A phenylalanine lies on a strand of the target, an ABC-type transport auxiliary lipoprotein component domain-containing protein from Aliidiomarina. Strands and loops form most of the surrounding site, which faces a 67-residue minibinder.

Target sequence: MRRLLAVCFSGLLLAGCATSPQMPETVQINLPLRLSSPTQHLPLIQLQVQDQRGQSHVLRVEHNQDHAEFATTNVPLATLISEELAKHWRISSQSPLQLTLYIEDALIRVQHVNQEYQTSQTIRLRLQGQHRNHTITRRYQTVITGAPLRTADYERWQRSFNQGLTDTIQQLLDDPELQQWLRQQSQ

Starting binder: MRTLKDLIGDEILEIARERLLRGEPRVKIGDYSFIRARPVGRKNVKAIAVLDKNNEFLDYYIVQLER

This is the structural model for those sequences.
Amino acid sequence: MRRLLAVCFSGLLLAGCATSPQMPETVQINLPLRLSSPTQHLPLIQLQVQDQRGQSHVLRVEHNQDHAEFATTNVPLATLISEELAKHWRISSQSPLQLTLYIEDALIRVQHVNQEYQTSQTIRLRLQGQHRNHTITRRYQTVITGAPLRTADYERWQRSFNQGLTDTIQQLLDDPELQQWLRQQSQ
Amino acid sequence: MRTLKDLIGDEILEIARERLLRGEPRVKIGDYSFIRARPVGRKNVKAIAVLDKNNEFLDYYIVQLER
């Protein structure tokens, strides 16, 4: 039994014929969410996080018309967010209370114009809740234009992305209308 | 649309890859342009950047190493 499962599983993996990793440089995600959010007595939640972005990367540095650098996350962004939310909510796949979080935008874009690096970033999340005949839709976003820099500073751009993502998720966790709706569903 | 595959299609992505690997500096197919990309921090990783009809960057994709 184990050898048949291992052969089928190993055969699928070995049939990939990949000989080396093709991972680009990644942004380290750190979400220092505040623990003071009131999460006690919230009902069990069936949570899905779905990535609906128009691009796979989270950082793009456009040096000129023919040269860009890019970075993604080492683990899918939806997985990272889902794991962070699970630290604040009680998650059960059997709960009739369904929350779906859509990642609509999550990019820090850096453009090199007139000898300066200019940044713009957008994080946009949409939360959709469903319980029986009751629904809620909430939107959270952060839009930031950073100060220009004359030299590349990838650490600063990574910190800026992490701060924007943290702030947007914190808006969700602190949303009093969502919290009220969730409490109403527990009874 | 979450991926270039969903937006453009595997066939076009593969045609662009082959033409770039044969040495074309820039490939245009329909409204999209394709150039070789330089990933941050990884010199042995090959990628292709995709630009729209306005020459704005859309996304990138990783290409398999050639034998």

Every structure and binding effect described here is computed, not measured. Each trial mutates the parent, meaning the best binder so far.

## Trial 1: Leu65Phe

Problem: The binder's Leu65 sits in a loop with no steady target contact. What does Leu65Phe do?

Solution: Predicted binding is essentially unchanged, and the parent stays. The ring finds no lasting partner either, so its extra surface probably goes unused.

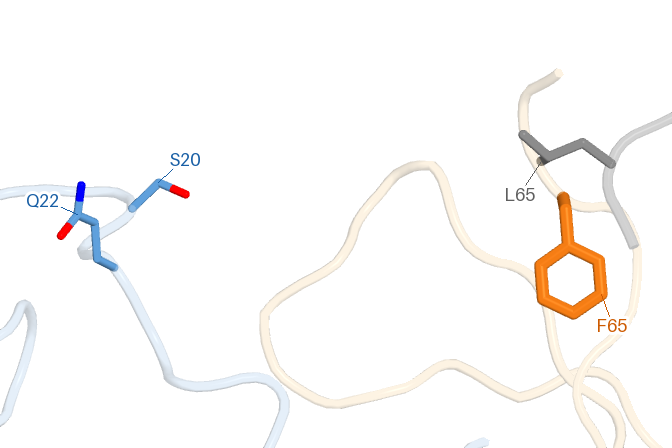
Leu65Phe near target Ser20 and Gln22, with the old side chain gray, the new one orange and target residues blue. Each close-up shows one of several predicted models, with close polar atoms joined by dashes; the text goes by what most predictions agree on, which may be fewer bonds.

## Trial 2: Ile62Val

Problem: Ile62, on the binder's fourth strand, has no persistent target contact. Does Ile62Val matter?

Solution: The mutant is about as likely to bind, by the model, and is not kept. Valine also stays clear of the target and, being similarly branched, probably suits the strand equally well.

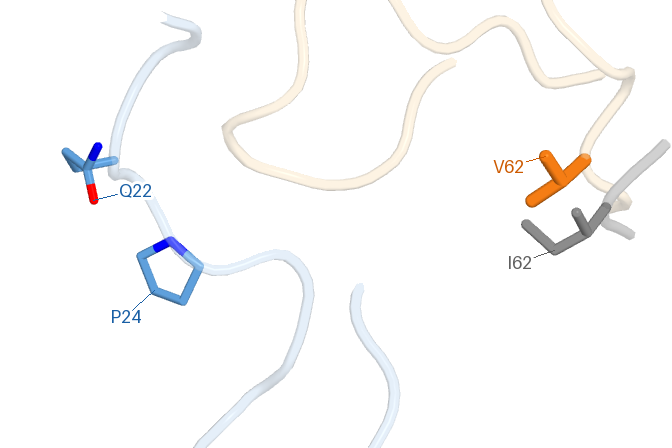
Ile62Val with target Gln22 and Pro24.

## Trial 3: Ala37Leu

Problem: Ala37, on the binder's second strand, rests against target Phe70. How does Ala37Leu fare?

Solution: It is far less likely to bind, by the model, and is discarded. No reliable pose emerges, so crowding by the larger side chain is only a guess.

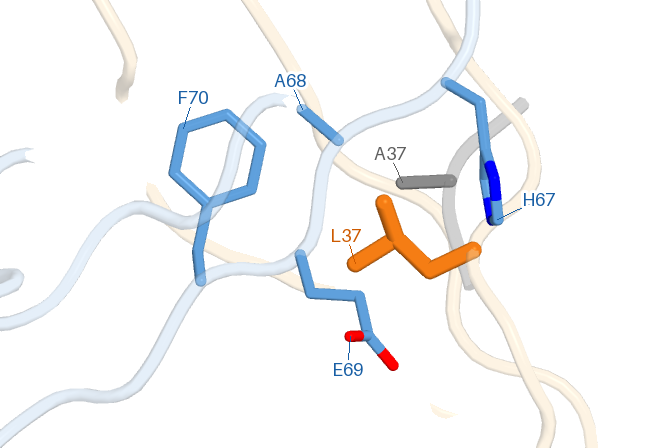
Ala37Leu with target His67, Ala68, Glu69 and Phe70.

## Trial 4: Met1Gly

Problem: The binder's terminal Met1 grazes target Arg53 and Gly54. What follows from Met1Gly?

Solution: The mutant is predicted to bind more tightly and becomes the parent. Gly1 has no steady contact, but the pose shifts and binder Arg42 meets target Glu25. Removing the side chain may let the binder settle differently.

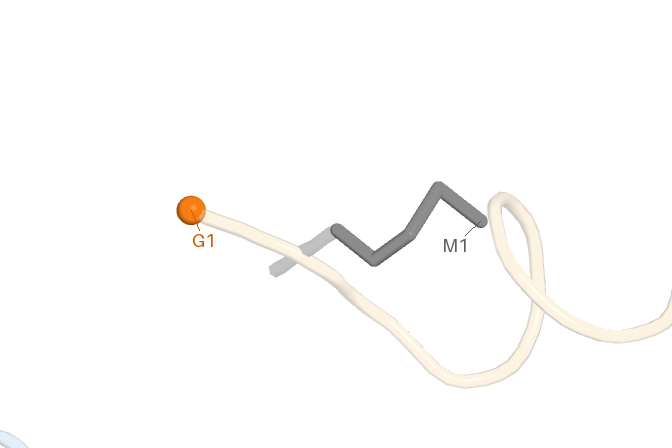
Met1Gly, with the old binder laid onto the new pose and no target residue near enough to draw.

## Trial 5: Gly41Asn

Problem: Gly41, in a binder loop, brushes target Met23. What is the effect of Gly41Asn?

Solution: Binding is less likely, by the model, so glycine stays. Without a dependable pose, contacts cannot explain this. The loop may need glycine's small size or backbone freedom.

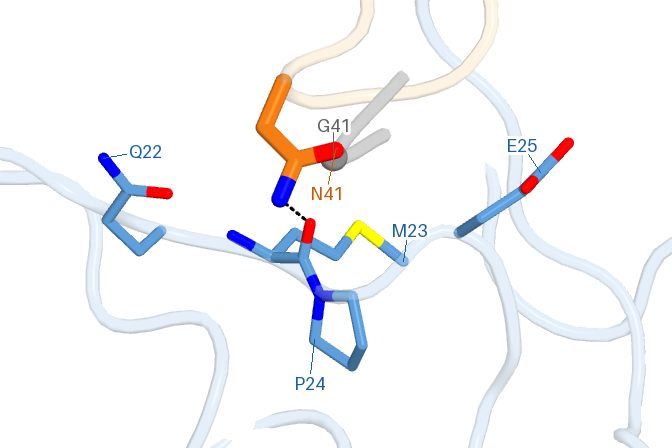
Gly41Asn with target Gln22, Met23, Pro24 and Glu25.

## Trial 6: Pro39Ile

Problem: Pro39, on the binder's second strand, lies against target Phe70. What does Pro39Ile bring?

Solution: This design is predicted to bind more tightly and is carried forward. Ile39 only skims target Glu25 and Phe70, but the binder repositions. Its Val40 trades packing on target Phe70 for Ala71, its Ala49 replaces Ala47 against Phe70, and its Asp59 gains a hydrogen bond to the target's Ser56 backbone. Isoleucine suits strands better than proline, so the benefit may come through the backbone.

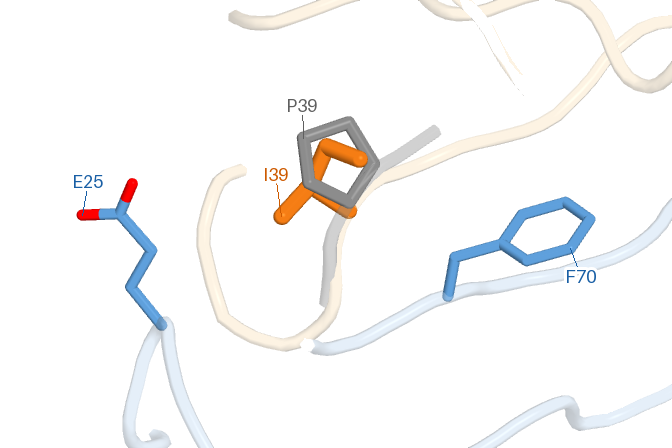
Pro39Ile with target Glu25 and Phe70.

## Trial 7: Ile35Val

Problem: Ile35, on the same strand, touches target Asp66 and His67. How does Ile35Val compare?

Solution: Predicted binding holds about level, and isoleucine stays. Valine reaches only Asp66. In the shifted pose, binder Phe57 and Asp59 gain packing on target Gln65 and His57, respectively. However, binder Arg42 loses its salt bridge to target Glu25, and binder Glu56 nears the like-charged target Glu62. These changes may cancel.

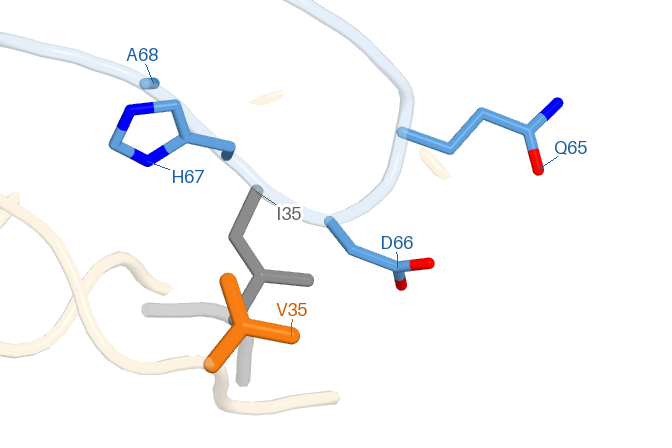
Ile35Val with target Gln65, Asp66, His67 and Ala68.

## Trial 8: Ala37Leu

Problem: The parent now carries Met1Gly/Pro39Ile, and its Ala37 still meets target Phe70. What does Ala37Leu do here?

Solution: By the model, binding is again much less likely, and alanine stays. No trustworthy pose is available to show why.

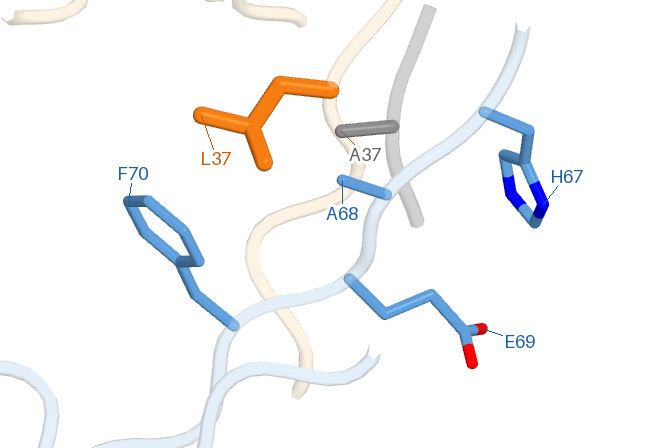
Ala37Leu beside target His67, Ala68, Glu69 and Phe70.

## Trial 9: Phe57Tyr

Problem: Phe57, in a binder loop, lies against target Arg60, Glu62, Ala68 and Phe70, and its backbone hydrogen-bonds to target Gln55. What comes of Phe57Tyr?

Solution: The mutant is predicted to bind more tightly and takes over as parent. Tyrosine keeps the packing, though the pose shifts and loses both the Gln55 bond and binder Arg42's salt bridge to target Glu25. A hydroxyl may suit the charged surroundings, but no new contact explains the gain.

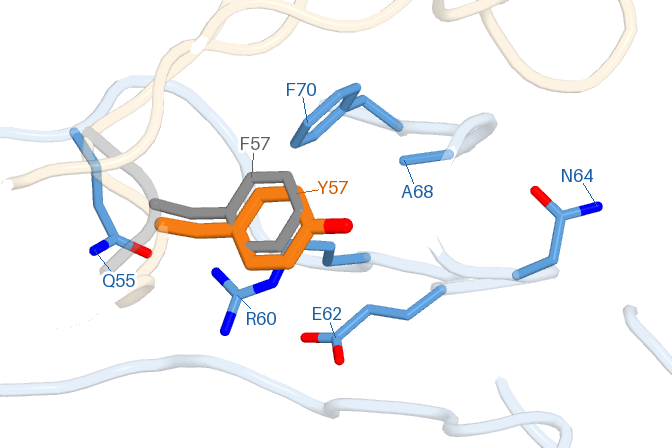
Phe57Tyr with target Gln55, Arg60, Glu62, Asn64, Ala68 and Phe70.

## Trial 10: Tyr60Val

Problem: Tyr60, on the binder's fourth strand, contacts target His57, Phe70 and Thr72. What happens with Tyr60Val?

Solution: This mutant is predicted to bind far more weakly and is dropped. Valine reaches only Phe70, the pose moves, and binder Arg36 loses its backbone hydrogen bond with target Ala68. The broad ring probably spans a surface that valine cannot cover.

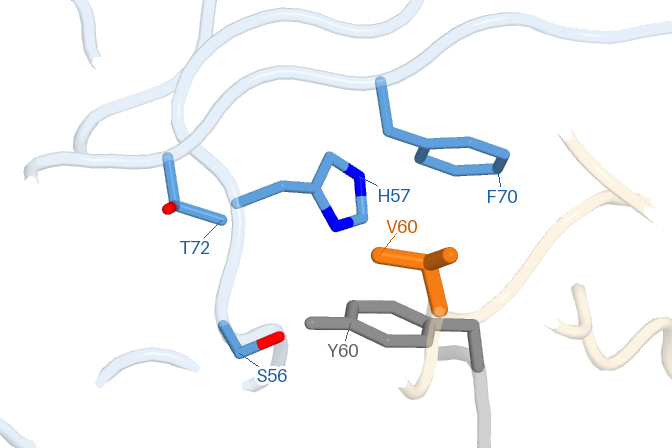
Tyr60Val with target Ser56, His57, Phe70 and Thr72.

## Trial 11: Arg36His

Problem: Arg36, on the binder's second strand, forms a backbone-to-backbone hydrogen bond with target Ala68. Does Arg36His change binding?

Solution: Binding is about equally likely, by the model, and the parent is retained. Histidine preserves the bond despite a shift in pose, suggesting that this position contributes mainly through its backbone.

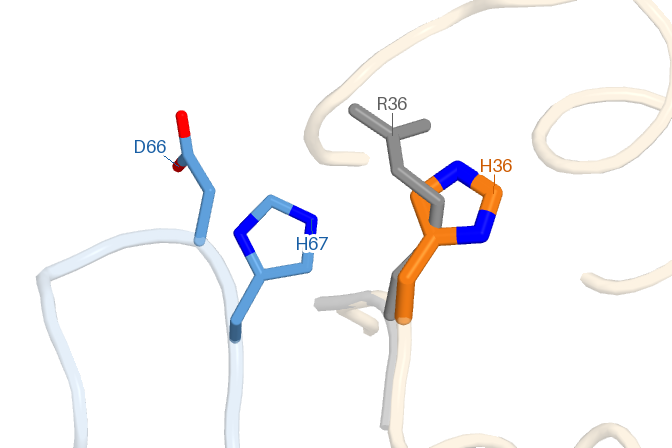
Arg36His with target Asp66 and His67.

## Trial 12: Val40Leu

Problem: The binder's loop residue Val40 nestles against target Pro24, Glu69, Ala71 and Tyr154, and shares a backbone hydrogen bond with Phe70. How does Val40Leu fare?

Solution: Leucine is set aside, as the mutant is predicted to bind more weakly. In an altered pose it keeps the backbone bond and the Ala71 and Tyr154 contacts, but exchanges Pro24 and Glu69 for target Leu59 and Phe70. Valine's compact shape probably fits better.

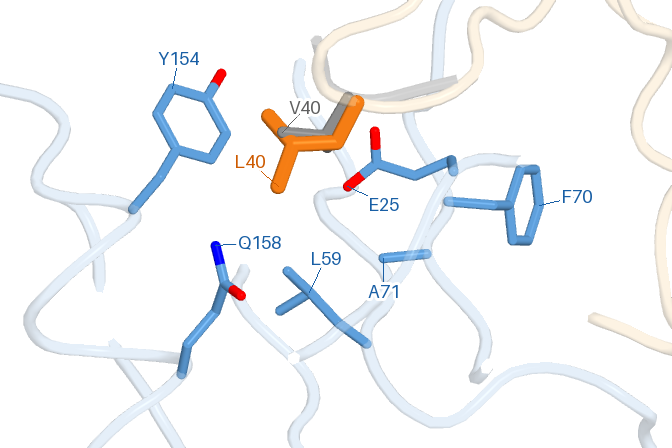
Val40Leu, with the old binder laid onto the new pose, among target Glu25, Leu59, Phe70, Ala71, Tyr154 and Gln158.

## Trial 13: Ala37Leu

Problem: With Phe57Tyr also in the parent, binder Ala37 still touches target Phe70. What does Ala37Leu give now?

Solution: The design is predicted to bind much more weakly and is not kept. Leucine does contact Phe70, but the binder shifts. Its Arg36 and Arg38 lose their backbone bonds with target Ala68, and its Ile35 leaves target His67. New contacts, including a salt bridge from binder Arg26 to target Asp66, do not compensate. The added bulk probably pries the paired strands apart.

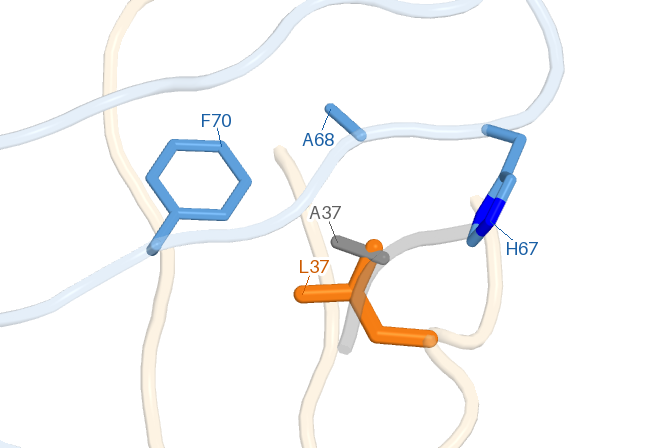
Ala37Leu with target His67, Ala68 and Phe70.

## Trial 14: Ala37Trp

Problem: Ala37Trp puts an aromatic ring where the binder's alanine meets target Phe70. What is the result?

Solution: The mutant is far less likely to bind, by the model, so alanine remains. Tryptophan lies against target Ala68, Glu69 and Phe70 and hydrogen-bonds to Ala68's backbone. Yet the pose shifts, losing the same backbone bonds and His67 contact as with leucine. Strand pairing appears to matter more than extra side-chain contact.

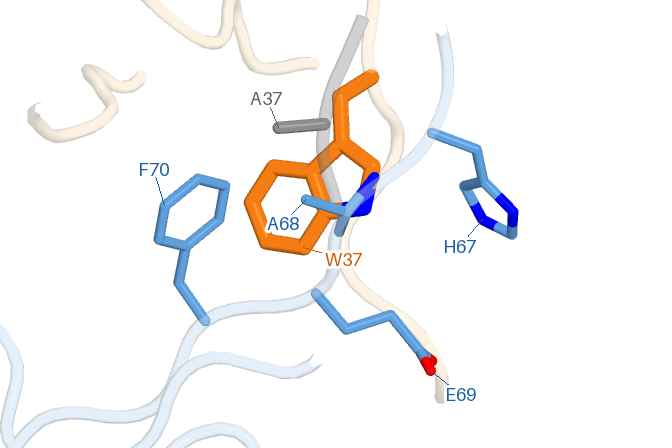
Ala37Trp with target His67, Ala68, Glu69 and Phe70.

## Trial 15: Asp59Val

Problem: Asp59, on the binder's fourth strand, touches target Gln55 and Ser56, and hydrogen-bonds to Ser56, its backbone and His57. What does Asp59Val do?

Solution: The mutant is predicted to bind far more weakly, and the parent stands. The pose changes, leaving valine just brushing Gln55. Its nonpolar side chain cannot accept hydrogen bonds, which probably explains the loss.

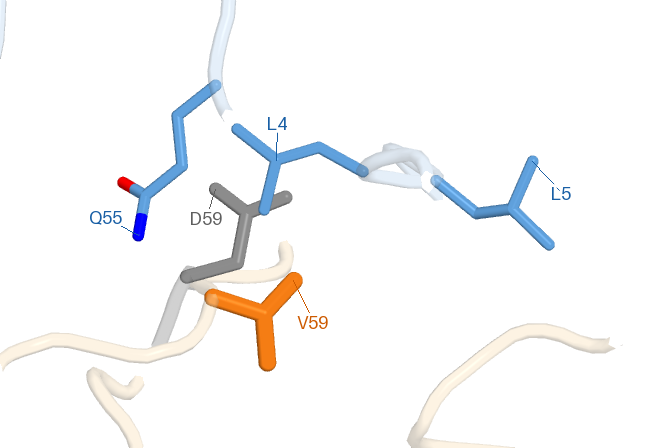
Asp59Val, with the old binder laid onto the new pose, near target Leu4, Leu5 and Gln55.

## What the target wants

The best design carries Met1Gly/Pro39Ile/Phe57Tyr. By the model, it is far more likely to bind than the starting design, and its interface is confidently predicted.

Final binder: GRTLKDLIGDEILEIARERLLRGEPRVKIGDYSFIRARIVGRKNVKAIAVLDKNNEYLDYYIVQLER

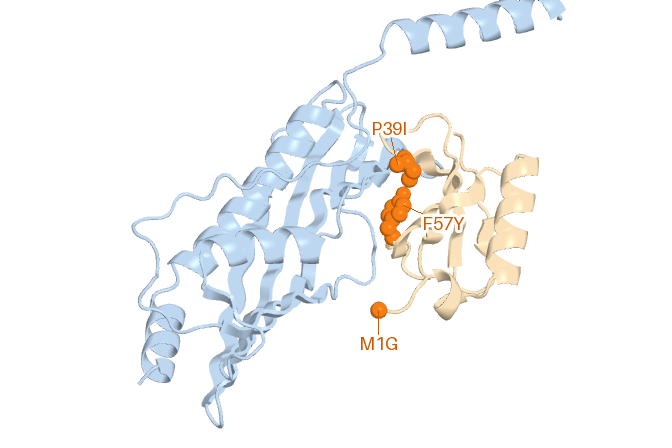
The final complex, with the target pale blue, the binder pale orange and side chains that differ from the start as orange spheres.

The predictions favor a binder strand paired closely with target Ala68 and Phe70 through the backbones of binder residues 36, 38 and 40. Along this stretch they favor small alanine at 37, isoleucine over proline at 39, compact valine at 40 and glycine at 41.

Beside the strand, they favor binder Tyr57 against target Arg60, Glu62, Ala68 and Phe70, and the broad ring of binder Tyr60 across target His57, Phe70 and Thr72. Binder position 59 calls for a hydrogen-bond acceptor such as aspartate, facing target Ser56 and His57. Glycine is preferred to methionine at the binder's first position, while positions 35, 36, 62 and 65 tolerate the substitutions tried.

Above all, the predictions argue against bulk at binder position 37, and against replacing Asp59 or Tyr60 with a short nonpolar side chain.